# Nanobody variants against the PA2567 GGDEF domain

The target was the GGDEF domain of PA2567, a cyclic di-GMP phosphodiesterase from Pseudomonas aeruginosa.

Target sequence: GALTVIAADLLPLALLNTIIRTLGYPFSNDLMLEARDRIRAELPDFTLYKISPTRFGLLLPRQQQEETESVCLRLLRAFESPVVCRGIPIKANVGLGVLPLADDTLDGDQDWLRLVVSAADDARDRGVGWARYNPP

The site spanned a largely charged helical face and a neighbouring strand, and the binder was a 119-residue nanobody (VHH).

Starting sequence: EVQLVESGGGVVQPGGSLRLSCAASGFTLGSLFGYWYRQAAGIERELIASIDTDDNTKYVDSVKGRFTISRDNSENTMYLQMNSLRAEDTGLYYCATYIRRGGAMVRVWGQGTLVTVSS

The predicted pose of the binder on its target:
């Protein structure tokens, strides 16, 4: 069996820091909650968890592997319009990382998290919608 | 070659209608999401409508009730029906999608079709 991890990187950390500096930390928290709610509305059947201040993750178990492209497309669609937080529109700059895993790989070792986050960062930096991590 | 080509733009009076077409070649559009954007002079492109693989549609408030996105998978083409056109609708209209390329989803844009709403 395979497990696929998808990481959604919503905006560059530098932009988040600018938002915090100009609008405050509580605003940035509300922004990420608005983003979470938007993802949940698009993907109600998937468990969503927060990876970092600008990133969310999803797990697709074996029976949902064929849904990987649809999930990526729905995540990208969720952020095609700005996220409106306290009346202020914030344009996300989404990159998605996709990491297929073998059956035994979500242990306490954080290596898989680093790899999928790296893929998400790479996708956003290259201006593509998502990137699959390809091991050597 | 992967390509999106818009057509159907033109000059129309306020209150008029136009139908834009977006023909896809080199890939199958029906298994992907479709988007229409609009760009007025001096402004960034604005998403105005989207359609998913289940034909569920979304619109921005400024076009809701006036514009309809649709798709004909047998023609590998999507459409934007624009009714009750206003001067503010003047601009370049682009279609877009994401396609799978290698290990990534890559954005594809059309070249745009001009819509001018004036008396």
């Amino acid at each position: 069996g395979a497990l696929t991890v998808i990481a959604a990187d919503l905006l560059p950390l530098a932009l988040l820091n600018t938002i915090i500096r100009t609008l405050g930390y509580p605003f940035s928290n509300d922004l990420m909650l608005e983003a979470r709610d938007r993802i949940r509305a698009e993907l109600p059947d998937f468990t969503l968890y927060k990876i970092s201040p600008t990133r969310f993750g999803l797990l697709l178990p074996r029976q949902q592997q064929e849904e990987t492209e649809s999930v990526c497309l729905r995540l990208l669609r969720a952020f095609e319009s700005p996220v409106v937080c306290r009346g202020i529109p914030i344009k996300a700059n989404v990159g998605l990382g996709v990491l297929p895993l073998a059956d035994d790989t979500l242990d306490g070792d954080q290596d898989w998290l680093r790899l999928v986050v790296s893929a998400a960062d790479d996708a956003r930096d290259r201006g593509v919608g998502w990137a699959r991590y390809n091991p050597p | 070659e992967v390509q999106l080509v818009e057509s159907g733009g033109g000059v129309v009076q306020p209150g008029g209608s136009l139908r834009l077409s977006c023909a896809a070649s080199g890939f199958t559009l029906g298994s992907l999401f479709g988007y229409w954007y609009r760009q007025a002079a001096g402004i960034e492109r604005e998403l105005i409508a989207s359609i998913d693989t289940d034909d569920n549609t979304k619109y921005v408030d400024s076009v809701k009730g006036r514009f309809t996105i649709s798709r004909d998978n047998s023609e590998n083409t999507m459409y934007l029906q624009m009714n009750s056109l206003r001067a503010e609708d003047t601009g370049l209209y682009y279609c877009a999608t994401y396609i799978r390329r290698g290990g990534a989803m890559v954005r594809v844009w059309g070249q745009g079709t001009l819509v001018t709403v004036s008396s």

In the starting model, the binder's CDR1, CDR2 and framework met the target around L73, R74, R77 and E80, while CDR3 ran along the target strand from G129 to R132. Numbering is sequential along each chain and follows no antibody scheme. All structures and binding effects described here were predicted by computation, and none was measured.

## K58->R and A104->P

The first variant carried two mutations. Binder K58, in CDR2, had formed a salt bridge with target E42 while lying near the like charge of target R77. Binder A104, in CDR3, had rested against target V128.

Following these mutations, the binder was predicted to bind far less tightly than the starting design. The model gave no reliable pose from which to read contacts. Proline may have distorted the part of CDR3 that paired with the target strand, but its effect could not be separated from that of arginine.

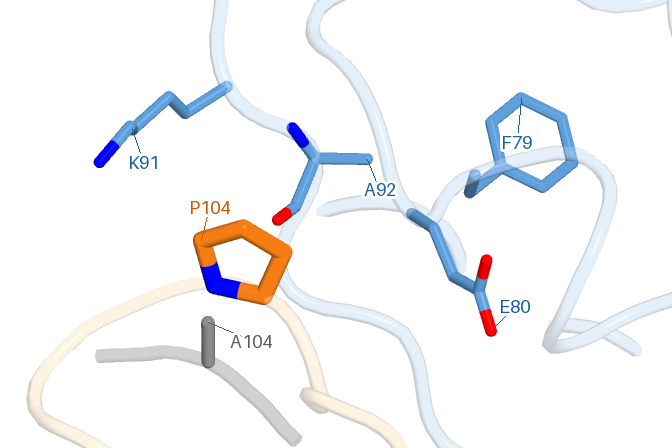
A104->P near target F79, E80, K91 and A92, with the old binder overlaid on the new pose, the old side chain gray, the new one orange and target residues blue. Throughout, dashed lines are the polar contacts of just the one model drawn; the discussion ignores those that don't recur across predictions.

## I51->Q

Binder I51, in CDR2, had only grazed target R77. With glutamine there, predicted binding deteriorated relative to the starting design.

The variant could not be placed on the target with confidence, and so faint a contact did not explain the loss. This position usually points into the nanobody core, so a polar side chain may have unsettled CDR2.

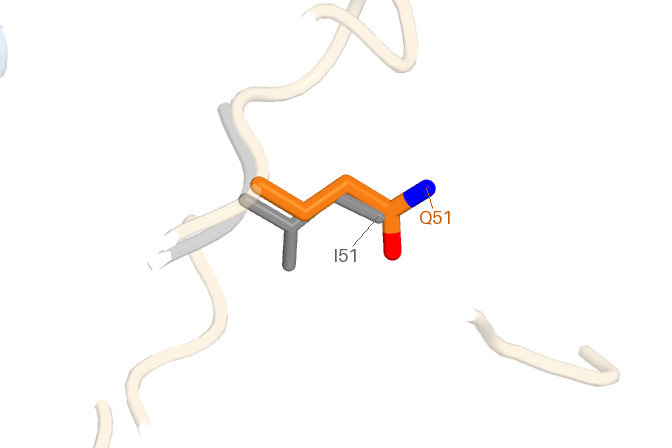
I51->Q, with no target residue near enough to draw.

## M105->Q

Binder M105, in CDR3, had packed against target L73, G129 and W130, and its backbone had hydrogen-bonded to the backbones of G129 and W130. The glutamine variant's computed binding was far weaker than that of the starting design.

No dependable pose emerged. Glutamine is about as long as methionine but ends in a polar amide, which probably suited this nonpolar patch between helix and strand poorly.

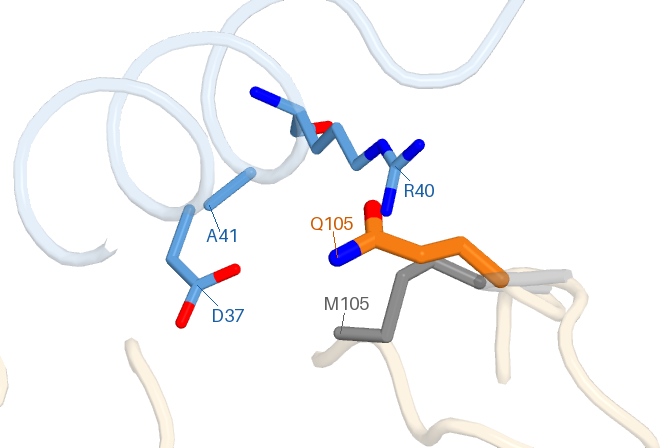
M105->Q near target D37, R40 and A41, with the old binder overlaid on the new pose.

## F33->M

Binder F33, in CDR1, had lain across L73, R74 and R77 of the target helix. Once methionine replaced it, the binder was expected to bind far more loosely than the starting design.

Its placement became uncertain. A flat ring can cover a leucine and the long stems of arginines together, and a thin, flexible side chain may have been unable to do the same.

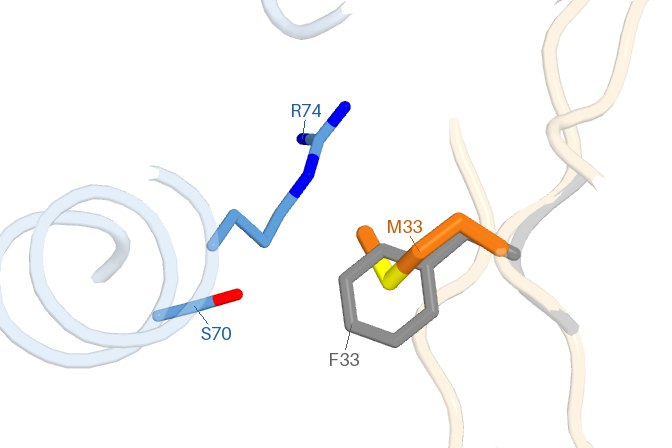
F33->M near target S70 and R74, with the old binder overlaid on the new pose.

## F33->W and G103->I

This variant enlarged the binder ring that had touched target L73, R74 and R77. It also added a side chain at binder G103 in CDR3, whose backbone had hydrogen-bonded to that of target R132. Against the starting design, the prediction was far weaker binding.

There was no trustworthy pose to inspect, and neither mutation could be blamed individually.

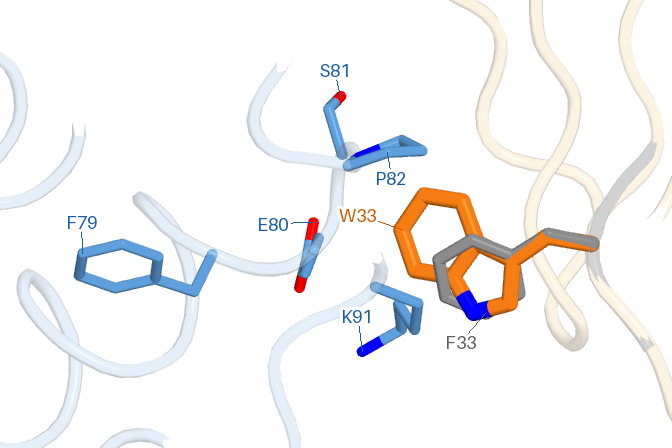
F33->W near target F79, E80, S81, P82 and K91, with the old binder overlaid on the new pose.

## A104->V

The change was from alanine to valine at binder position 104, which had contacted target V128. The modelled effect was a far looser hold than that of the starting design.

The new contacts could not be established. Valine branches right beside the backbone, and bulk at that point may have crowded CDR3 where it lay against the target strand.

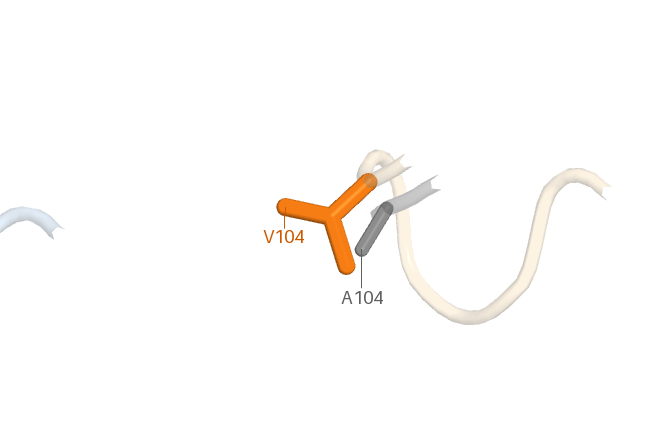
A104->V, with the old binder overlaid on the new pose and no target residue near enough to draw.

## F33->W and K58->N

Tryptophan replaced binder F33, which had covered target L73, R74 and R77, and asparagine replaced binder K58, the salt-bridge partner of target E42. After these mutations, the binder was predicted to bind far less tightly, and the starting design remained the best design so far.

The model did not settle on a pose. Short, neutral asparagine could not have kept the salt bridge, a plausible cost that this pair did not isolate.

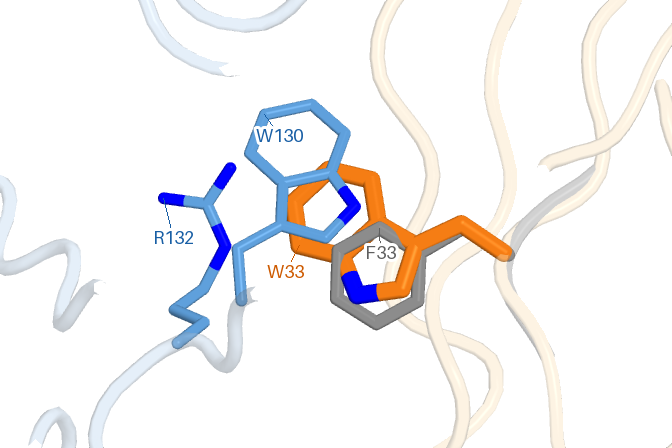
F33->W near target W130 and R132, with the old binder overlaid on the new pose.

## F33->W and A104->Y

Here tryptophan at binder position 33 came with tyrosine at 104. The old residues had touched the target helix (L73, R74 and R77) and target V128, respectively. Predicted binding improved greatly over the starting design. This became the best design so far, and both mutations were carried forward.

Binder W33 covered the same helix residues as phenylalanine had. Binder Y104 kept the contact with target V128, added packing against R126 and A131, and hydrogen-bonded to D122 and R126. Elsewhere, binder S50 gained a hydrogen bond to target R77, binder K58 packed against that arginine, and binder Y37 took over from Y35 in packing against target E80. Binder D52 lost its steady contacts with target R74 and R77.

Unlike valine, tyrosine is unbranched beside the backbone, and it carries a ring and a hydroxyl out to more distant partners. That reach offered a likely explanation, although neither mutation was tested alone.

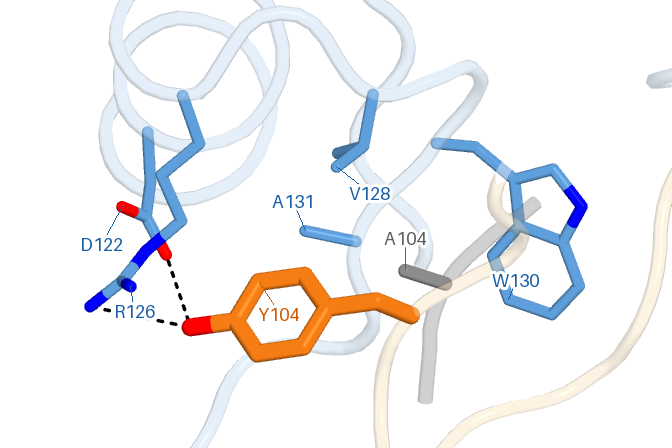
A104->Y with target D122, R126, V128, W130 and A131.

## G102->D

Binder G102, in CDR3, had made no lasting contact with the target. The aspartate variant's computed binding was on par with that of the best design so far, which stayed unchanged.

Binder D102 only brushed target N134, and binder R100 no longer sat near the like charge of target R132. The position probably lay too far toward the rim to matter much.

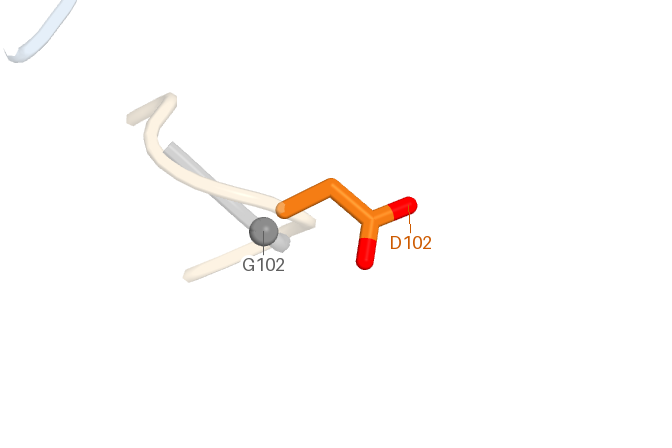
G102->D, with no target residue near enough to draw.

## K58->N

In the best design so far, binder K58 had bridged to target E42 and packed against target R77, despite sharing its positive charge. Once asparagine took its place, the binder was expected to bind far more loosely.

No reliable pose remained. This single mutation suggested that lysine's long stem, its charged tip or both outweighed any repulsion from the target arginine.

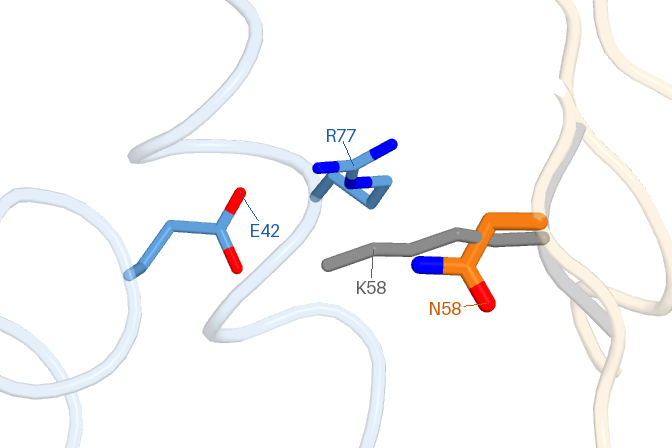
K58->N with target E42 and R77.

## G103->I

Binder G103 had held target R132 through a backbone-to-backbone hydrogen bond. For isoleucine versus the best design so far, the prediction was stronger binding, and the mutation was carried forward.

Binder I103 preserved that bond and added packing against target N134. Isoleucine also favors an extended backbone, so it may have steadied the strand pairing better than flexible glycine did. Its earlier appearance in a poorly ranked pair had been no guide to its effect in this background.

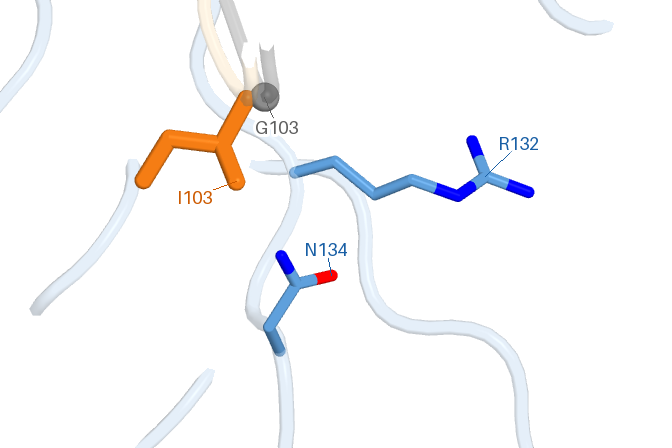
G103->I with target R132 and N134.

## W33->Y and M105->Y

Tyrosine replaced both binder W33, which had lain on target L73, R74 and R77, and binder M105, which had paired with the backbone of target G129 and W130 and leaned on W130. The modelled effect was a far looser hold than that of the best design so far.

The pose was too uncertain to interpret. Both mutations brought a hydroxyl to a packing position, and either could have been responsible.

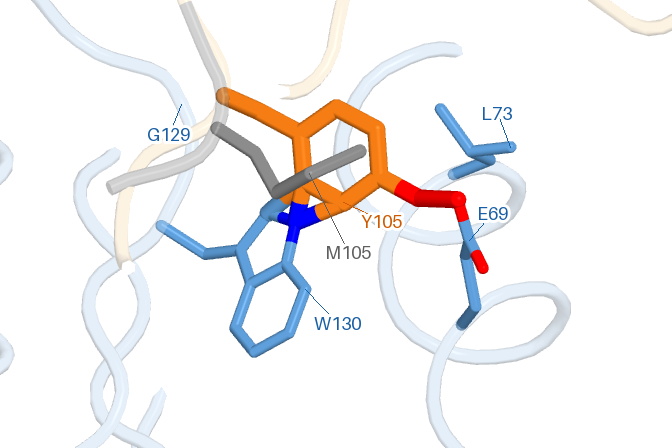
M105->Y with target E69, L73, G129 and W130.

## S50->Y and Y98->F

Binder S50, in CDR2, had hydrogen-bonded to target R77. Binder Y98, in CDR3, had nestled against target L73, L76 and G129. Following both mutations, the binder was predicted to bind far less tightly than the best design so far.

It had no well-defined placement. Tyrosine may have been too large for the space serine occupied, or the lost hydroxyl at 98 may have mattered, since it had bonded to target E80 in the starting model.

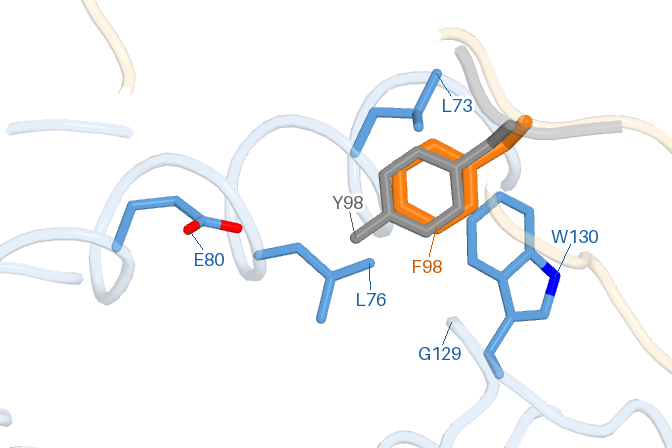
Y98->F with target L73, L76, E80, G129 and W130.

## K58->W and M105->S

Binder K58 had contacted target E42 and R77, and binder M105 had lain along target G129 and W130. With tryptophan and serine in their places, predicted binding deteriorated relative to the best design so far.

Binder W58 still packed against target R77 but made no salt bridge to E42. Binder S105 kept the backbone bonds and the contact with target W130. New packing appeared between binder W33, L47 and I103 and target S70, R77 and Y133, respectively, while binder R100 lost its salt bridge to target E69. The added packing apparently did not repay the lost charge pairs, though each mutation's share was unknown.

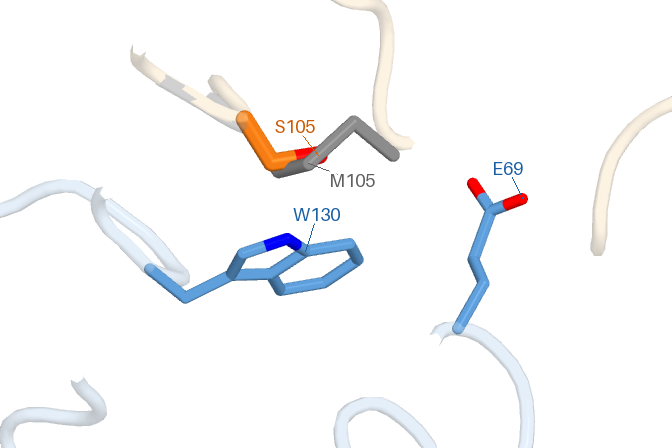
M105->S with target E69 and W130.

## M105->Y

This variant changed only binder M105, which had packed against target W130 and paired with the target strand. Its computed binding was far weaker than that of the best design so far.

Binder Y105 retained those contacts, and it also packed against target E69 and hydrogen-bonded to it. Binder L47 gained contact with target R77, but the salt bridge from binder R100 to target E69 disappeared. The bulky ring may have displaced a more valuable partner from that glutamate.

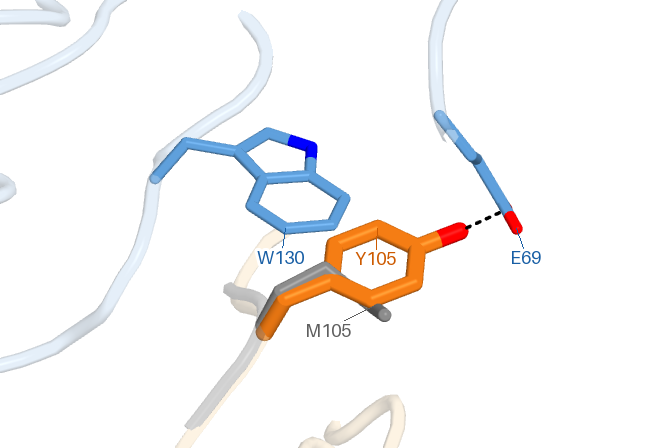
M105->Y with target E69 and W130.

## D52->E and G102->D

Neither binder D52, in CDR2, nor binder G102, in CDR3, had kept a steady target contact in the best design so far. Once glutamate and aspartate replaced them, the binder was expected to bind more tightly, and both mutations were kept.

Binder E52 formed a salt bridge with target R77, binder D102 made no lasting contact, and binder I103 gained packing against target Y133. Glutamate's extra methylene probably brought its charge within reach of the arginine. G102->D alone had made little difference, which pointed toward D52->E, although that comparison predated I103.

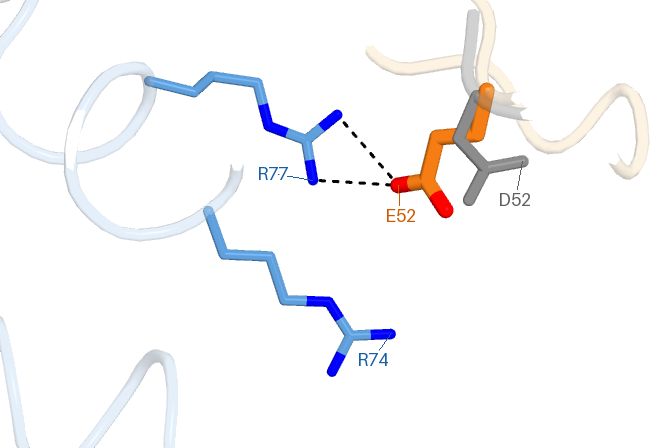
D52->E with target R74 and R77.

## F33->W, D52->E, G102->D, G103->I and A104->Y together

The best design overall carried these five mutations. It had a confidently modelled interface and was predicted to bind far more tightly than the starting design.

Final sequence: EVQLVESGGGVVQPGGSLRLSCAASGFTLGSLWGYWYRQAAGIERELIASIETDDNTKYVDSVKGRFTISRDNSENTMYLQMNSLRAEDTGLYYCATYIRRDIYMVRVWGQGTLVTVSS

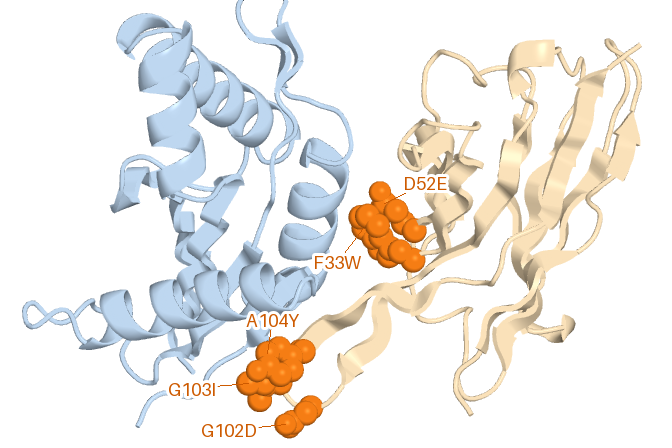
The whole final complex, with the target pale blue, the binder pale orange and the side chains that differ from the start as orange spheres.

## What the predictions favored

Along the target helix, the predictions favored a broad aromatic side chain at binder position 33 over target L73, R74 and R77, with tryptophan succeeding only alongside binder Y104. Target R77 was best met by a small hydrogen-bonding residue at binder position 50 and a long acidic one at 52. Binder K58, R100 and R107 paired with target E42, E69 and E80, respectively. Binder Y37 and L47 also engaged target E80, and binder Y98 covered target L73 and L76.

Along the target strand, they favored a CDR3 whose backbone paired with target G129, W130 and R132. That loop did best with isoleucine at 103, a tyrosine at 104 that reached target D122 and R126, and a flexible, nonpolar methionine at 105 against target W130. Binder position 102 accepted either glycine or aspartate.

The single binder mutations to avoid, on these predictions, were methionine at 33, glutamine at 51, asparagine at 58, valine at 104, and glutamine or tyrosine at 105. Proline at 104 and tyrosine at 50 were suspect but were seen only in pairs. Variants that gained packing while giving up the salt bridge to target E69 were also disfavored.